# Substitutions in a nanobody designed against an Asp23/Gls24 family protein

A helical leucine of the target, an Asp23/Gls24 family envelope stress response protein, met the starting nanobody (VHH) in two ways: through nonpolar packing and through a hydrogen bond to its backbone. All structures and effects were computed rather than measured, by comparing how a structure prediction model rated each interface.

Target sequence: MIERTSDPGLIAQTVALHLAGLAGVARLTAGAGAEAATYYAGGKTLGVVVRQDLVRLHIVVLELPLVGVAERVRETVQRALRALGAERPVEVVVEDVELDQLPLSLPPRIEPHIEPIITRTI

Starting binder sequence: QVQLQESGGGLVQAGGSLRLSCAGSGRTSSISIMAWFRQAPGKEREFVSSILFSNGNAVYRDSVKGRFTIARDNAANAVYLQMNSLKPEDTAVYYCAADDYSTNQVYWGQGTQVTVSS

Residues were numbered sequentially along each chain, without an antibody numbering scheme. The leucine, target Leu66, lay in a nonpolar stretch from Leu64 to Val67 that faced the binder's CDR3 loop. A second target segment, Val94 to Asp100, mixed nonpolar and acidic residues and met CDR1, CDR2 and the framework. Each design was built on and compared with the running best, initially the starting binder.

## Val59→Glu

Binder Val59, in CDR2, only grazed target Asp96 and Val97. Its replacement by glutamate was predicted to be deleterious. No reliable binding pose emerged, so the contacts offered no explanation, and valine was retained.

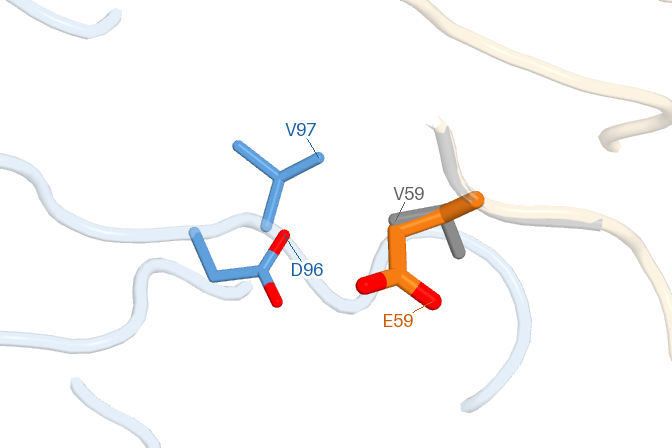
Val59→Glu, overlaid on the earlier pose, with the old side chain in gray, the new one in orange, and target Asp96 and Val97 in blue. In every panel, a dashed line is a polar contact in that particular model; only those that persist from model to model count as bonds in the text.

## Ser32→Asp

In CDR1, binder Ser32 made marginal contact with target Leu66. Aspartate here was predicted to destabilize the complex, and the binder could not be placed with confidence. A charge may have been costly beside the leucine, since a carboxylate gains little in return for shedding water against a nonpolar surface.

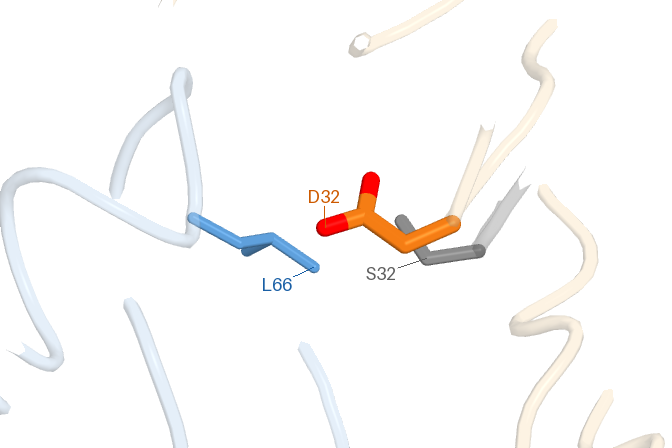
Ser32→Asp beside target Leu66.

## Asp99→Asn

Binder Asp99, in CDR3, lay against target Leu64, Pro65 and Leu66 and formed a hydrogen bond with the Leu66 backbone. The change to asparagine was predicted to be strongly deleterious, leaving no dependable pose. Because the two side chains have nearly the same shape, the charged carboxylate probably mattered, perhaps as the stronger hydrogen-bond acceptor.

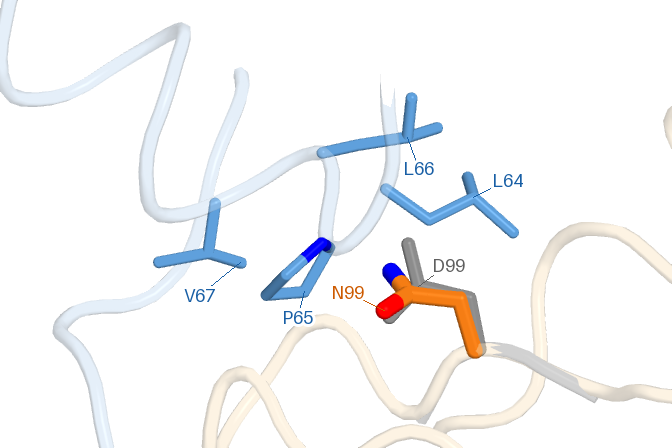
Asp99→Asn, overlaid on the earlier pose, with target Leu64, Pro65, Leu66 and Val67.

## Asn57→Lys and Asn104→Gly

Binder Asn57 (CDR2) was hydrogen-bonded to the backbone of target Glu95, while Asn104 (CDR3) rested on target Val67. Together, Asn57→Lys and Asn104→Gly were predicted to stabilize the complex, and this design became the running best.

In a shifted pose, Lys57 lay against target Asp96 and formed a salt bridge with it, while Gly104 only brushed target Pro65 and Val67. The charge pair may have helped, as may the extra room and backbone freedom of glycine, but their contributions could not be separated.

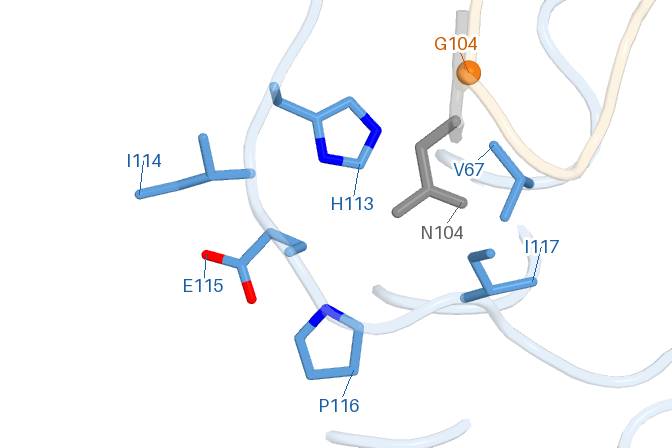
Asn104→Gly with target Val67 and the stretch from His113 to Ile117.

## Ser54→Lys and Val106→Ile

Binder Ser54 (CDR2) scarcely reached target Val94, whereas Val106 (CDR3) sat against target Leu64 and Pro65. Introducing lysine and isoleucine, respectively, was predicted to destabilize the complex severely. The binding arrangement became uncertain. Isoleucine might have crowded a close fit, or lysine might have been poorly accommodated near Val94, but neither was tested alone.

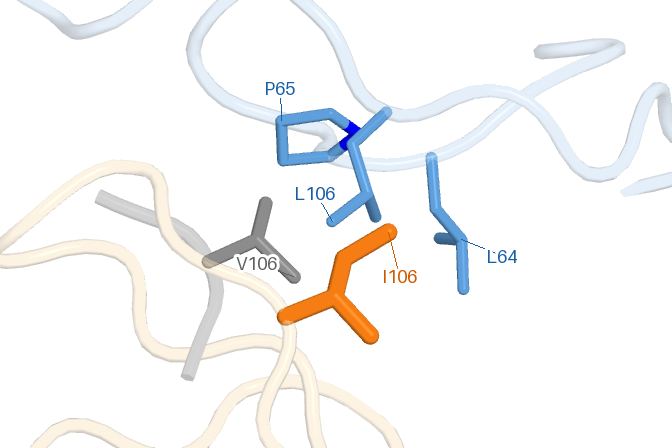
Val106→Ile with target Leu64, Pro65 and Leu106.

## Ile33→Phe

Binder Ile33, in CDR1, bridged the two target segments by contacting Leu66 and Val97. Phenylalanine was predicted to be beneficial and was carried forward with Lys57 and Gly104.

The pose adjusted, and the ring reached target Leu64 and Leu99 while keeping both earlier partners. The larger, flat side chain probably covered this hydrophobic patch more completely, shielding more of it from water.

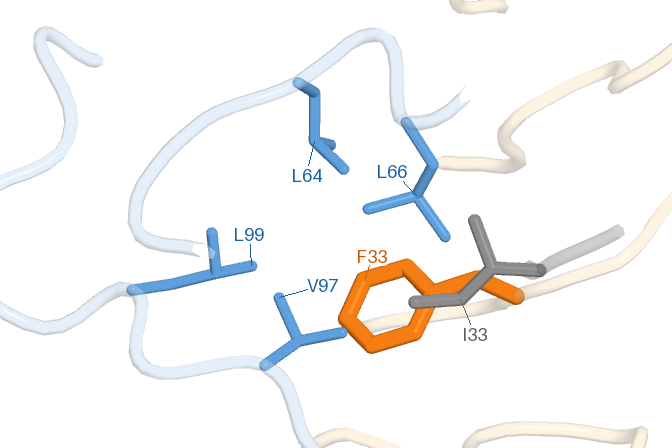
Ile33→Phe among target Leu64, Leu66, Val97 and Leu99.

## Gly104→Asp

Binder Gly104 was in only light contact with target Pro65 and Val67. An aspartate at this position was predicted to be highly deleterious. It packed against target Val67 but also came close to target Glu71. Repulsion between the two acids, the loss of glycine's flexibility, or both could have outweighed the added packing.

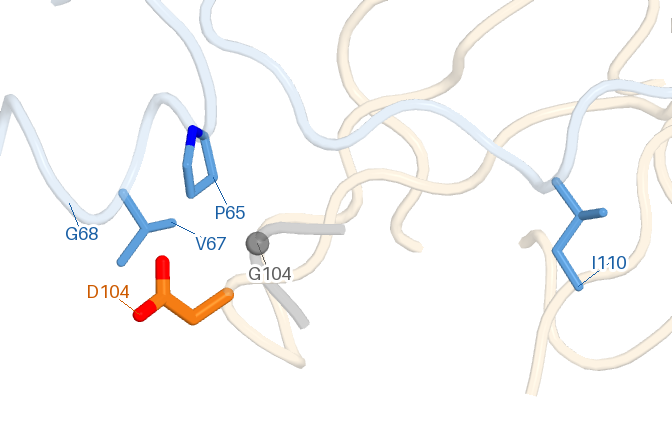
Gly104→Asp with target Pro65, Val67, Gly68 and Ile110.

## Phe33→Ala

The ring of binder Phe33 spanned target Leu64, Leu66, Val97 and Leu99. Substituting alanine was predicted to destabilize the complex greatly. The binder moved, and Ala33 retained just a glancing contact with Leu66. A methyl group was apparently too small to cover the patch, which supported a major role for nonpolar bulk here.

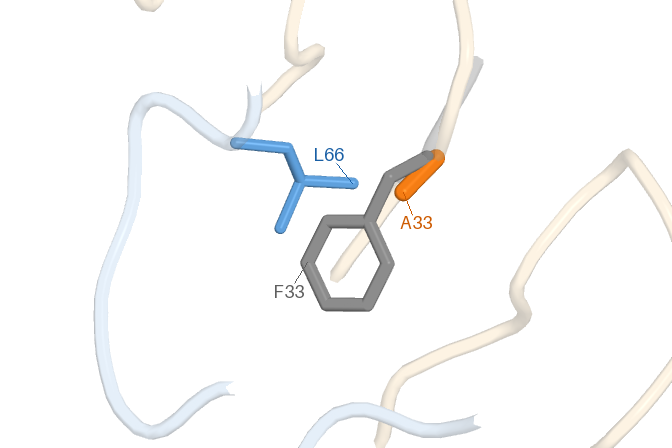
Phe33→Ala beside target Leu66, with the previous binder overlaid on the new pose.

## Gly104→Ser and Gln105→Leu

In CDR3, binder Gly104 skimmed target Pro65 and Val67, and Gln105 had no consistent target partner in the running best. The serine and leucine pair was predicted to be strongly deleterious.

The pose changed, with Ser104 lightly touching target Pro65, Val67 and His113, and Leu105 lying against target Ile110 and Glu111. Added contacts thus did not guarantee a better interface. Loss of glycine may have altered the loop, although the leucine could also have been responsible.

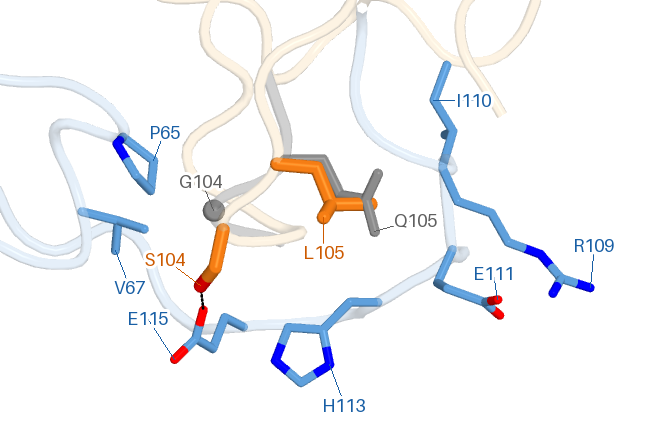
Gly104→Ser and Gln105→Leu near target Pro65, Val67, Ile110, Glu111 and His113, with the previous binder overlaid on the new pose.

## Gly104→Phe

Binder Gly104, at the edge of target Pro65 and Val67, was next exchanged for phenylalanine. This was predicted to destabilize the complex substantially. The ring met target Val67, Gly68 and Glu71 as the binder repositioned. Since acidic and aromatic replacements both carried large penalties, a need for small size or backbone freedom seemed a better explanation than charge alone.

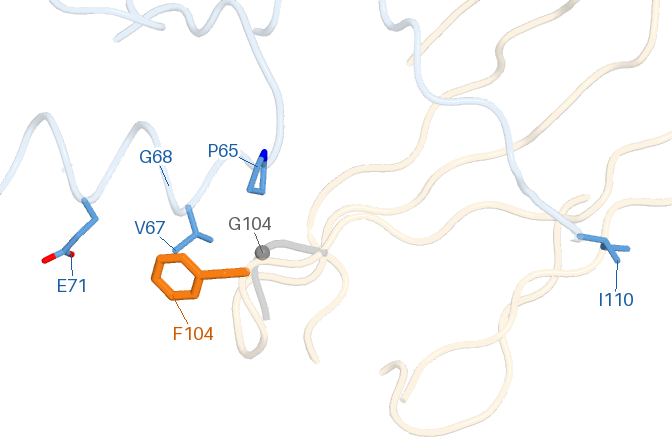
Gly104→Phe with target Pro65, Val67, Gly68, Glu71 and Ile110.

## Val59→Glu alongside Phe33, Lys57 and Gly104

Binder Val59 still made only faint contact with target Asp96 and Val97. In this background, glutamate was predicted to be beneficial, and it joined the running best.

After a shift in pose, Glu59 packed against target Asp96 and sat near the negative charges of both Asp96 and Glu98. Such proximity is normally unfavorable, so the contacts did not readily explain the gain. Nearby binder Lys57 may have offset the charge. The same substitution had been predicted to be deleterious in the starting binder, so its effect depended on the other residues present.

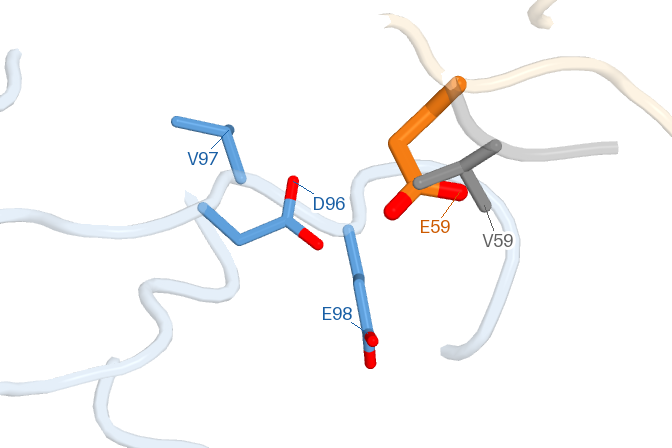
Val59→Glu with target Asp96, Val97 and Glu98.

## Phe33→Tyr

Binder Phe33 continued to contact target Leu64, Leu66, Val97 and Leu99. Tyrosine was predicted to be neutral, and phenylalanine stayed in the running best. The new ring engaged the same residues, suggesting that the aromatic surface did the work and that the hydroxyl was tolerated without clear advantage.

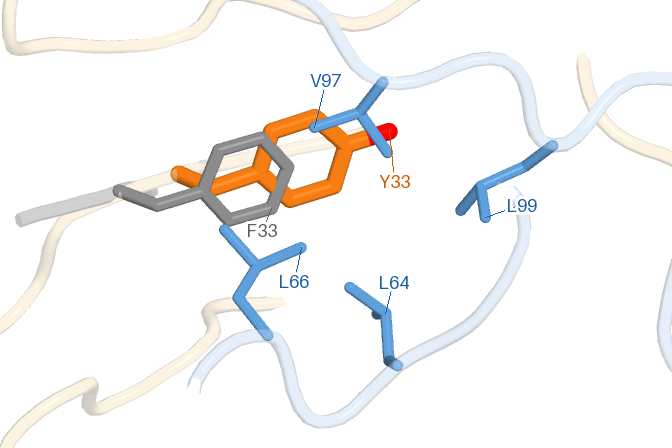
Phe33→Tyr among target Leu64, Leu66, Val97 and Leu99.

## Phe33→Val and Asp99→Phe

Binder Phe33 covered the hydrophobic patch, while binder Asp99 touched target Leu64 and Leu66 and bonded to the latter's backbone. Combining valine at 33 with phenylalanine at 99 was predicted to be severely deleterious, and no credible pose was found. Valine offers less packing surface, and a phenyl ring cannot replace the hydrogen bond, so either change could have contributed.

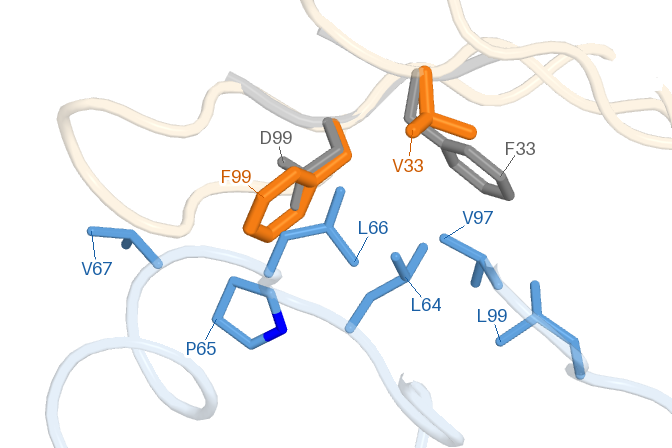
Phe33→Val and Asp99→Phe, overlaid on the earlier pose, with target Leu64 to Val67, Val97 and Leu99.

## Phe33→Ser and Gly104→Ser

Serine replaced both binder Phe33, which lay on target Leu64, Leu66, Val97 and Leu99, and Gly104, which grazed target Pro65 and Val67. The pair was predicted to destabilize the complex strongly. The binder's placement was unresolved. The result was consistent with earlier designs that lost the ring or the glycine, although the penalty could not be apportioned.

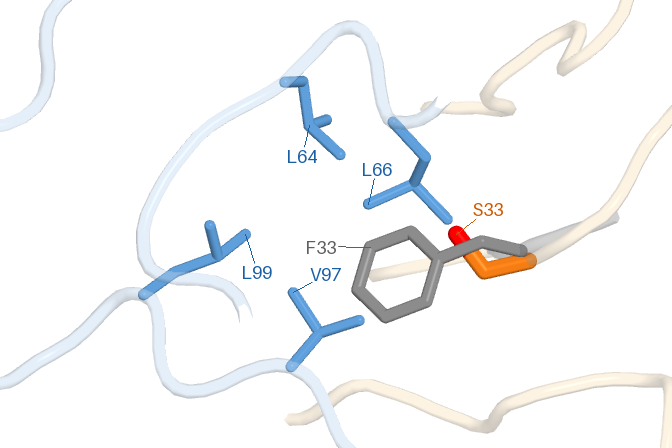
Phe33→Ser, overlaid on the earlier pose, with target Leu64, Leu66, Val97 and Leu99.

## Leu52→Phe

Binder Leu52, in CDR2, rested against target Val94 and Glu95. Enlarging it to phenylalanine was predicted to be highly deleterious.

In an altered pose, the ring contacted target Leu66, Val94, Asp96 and Val97. Meanwhile, binder Asn55 lost its hydrogen bond to the target Glu95 backbone, Lys57 no longer packed against target Asp96, and Glu59 moved away from target Glu98. The ring probably gained its contacts by displacing the rest of CDR2.

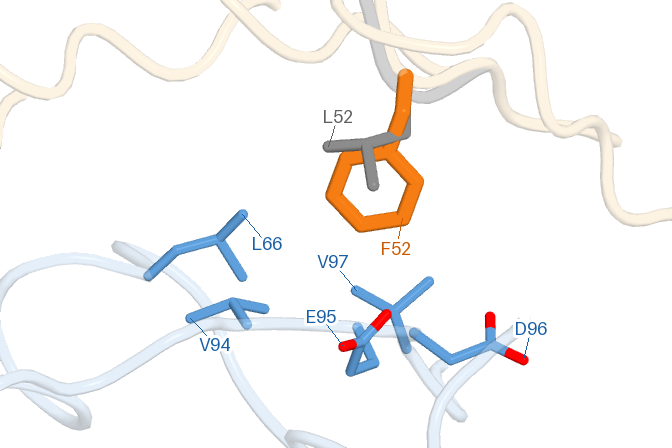
Leu52→Phe with target Leu66 and Val94 to Val97, with the previous binder overlaid on the new pose.

## Tyr107→Arg

Binder Tyr107, in CDR3, had no persistent contact with the target. Arginine in its place was predicted to destabilize the complex. It likewise found no regular partner, though the pose shifted. Direct contacts did not explain the result, leaving an indirect effect on the loop as one possibility.

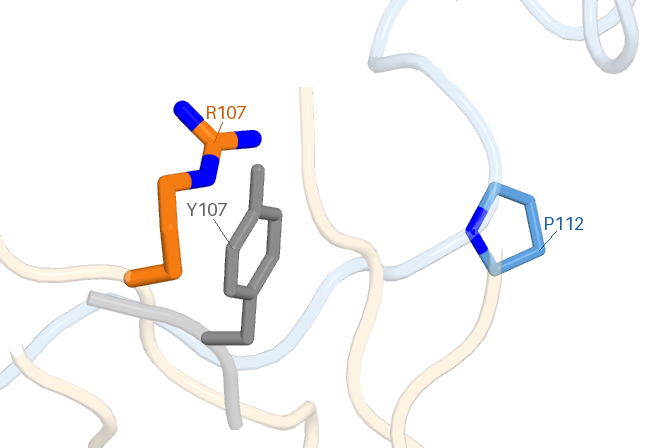
Tyr107→Arg with target Pro112.

## Asn55→Tyr and Val106→Ala

Binder Asn55 formed a hydrogen bond with the backbone of target Glu95, and binder Val106 lay against target Leu64 and Pro65. Changing them to tyrosine and alanine, respectively, was predicted to be strongly deleterious. No trustworthy pose remained. The pair may have weakened a polar contact on one target segment and nonpolar packing on the other, but neither effect was isolated.

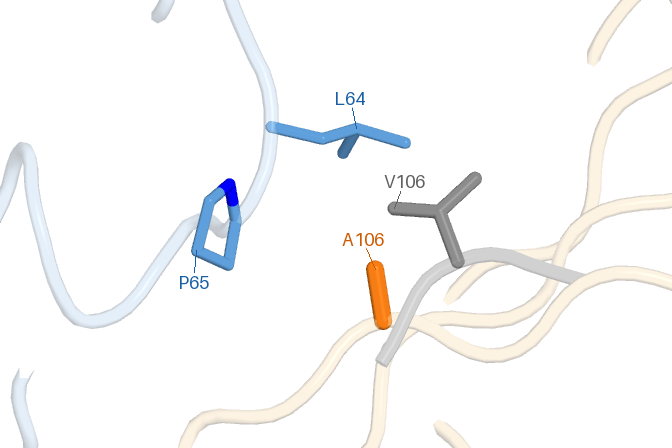
Val106→Ala beside target Leu64 and Pro65.

## Lys57→Arg

Binder Lys57 engaged target Asp96 through both packing and a salt bridge. The exchange for arginine was predicted to be neutral, so lysine was kept. Arg57 preserved both interactions despite a shift in pose, suggesting that either long, positively charged side chain could serve.

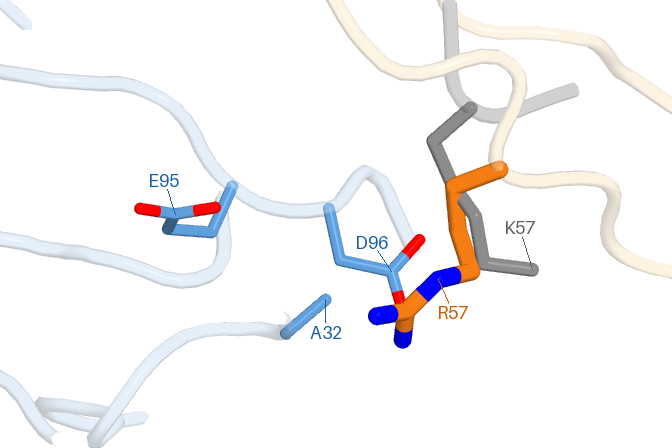
Lys57→Arg with target Ala32, Glu95 and Asp96.

## Ile33→Phe, Asn57→Lys, Val59→Glu and Asn104→Gly combined

The best design overall carried these four substitutions. Together they were predicted to stabilize the complex greatly relative to the starting binder, and the interface was modelled with confidence.

Final binder sequence: QVQLQESGGGLVQAGGSLRLSCAGSGRTSSISFMAWFRQAPGKEREFVSSILFSNGKAEYRDSVKGRFTIARDNAANAVYLQMNSLKPEDTAVYYCAADDYSTGQVYWGQGTQVTVSS

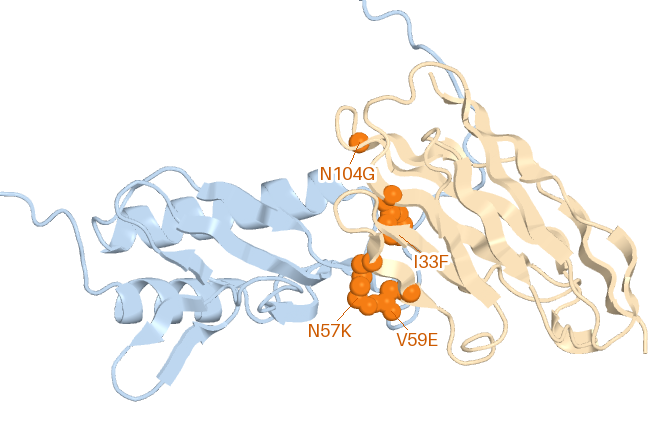
The final complex, with the target in pale blue, the binder in pale orange and the side chains that differ from the start as orange spheres.

The predictions favored an aromatic ring at binder position 33, either phenylalanine or tyrosine, over target Leu64, Leu66, Val97 and Leu99. They also favored aspartate at binder position 99, bonded to the target Leu66 backbone, and glycine at 104. Along the acidic segment, the preferred CDR2 had leucine at 52, Asn55 bonded to the target Glu95 backbone, and lysine or arginine at 57 paired with target Asp96. Glutamate at 59 was favored only in the background carrying the other three substitutions.

Further nonpolar contacts completed the modelled interface, though none was tested individually. Binder Val106 met target Leu64 and Pro65. In the binder's framework, Phe37 met target Leu99 and Leu104, Phe47 met target Leu99 and Asp100, and Trp108 met target Leu106 and Ile110.

In the binder, the predictions argued against a small residue at 33, even the conservative asparagine at 99, phenylalanine at 52, an acidic or bulky residue at 104, aspartate at 32 and arginine at 107. Added bulk was favored where it covered the hydrophobic patch around target Leu66 while leaving the neighboring backbone hydrogen bonds intact.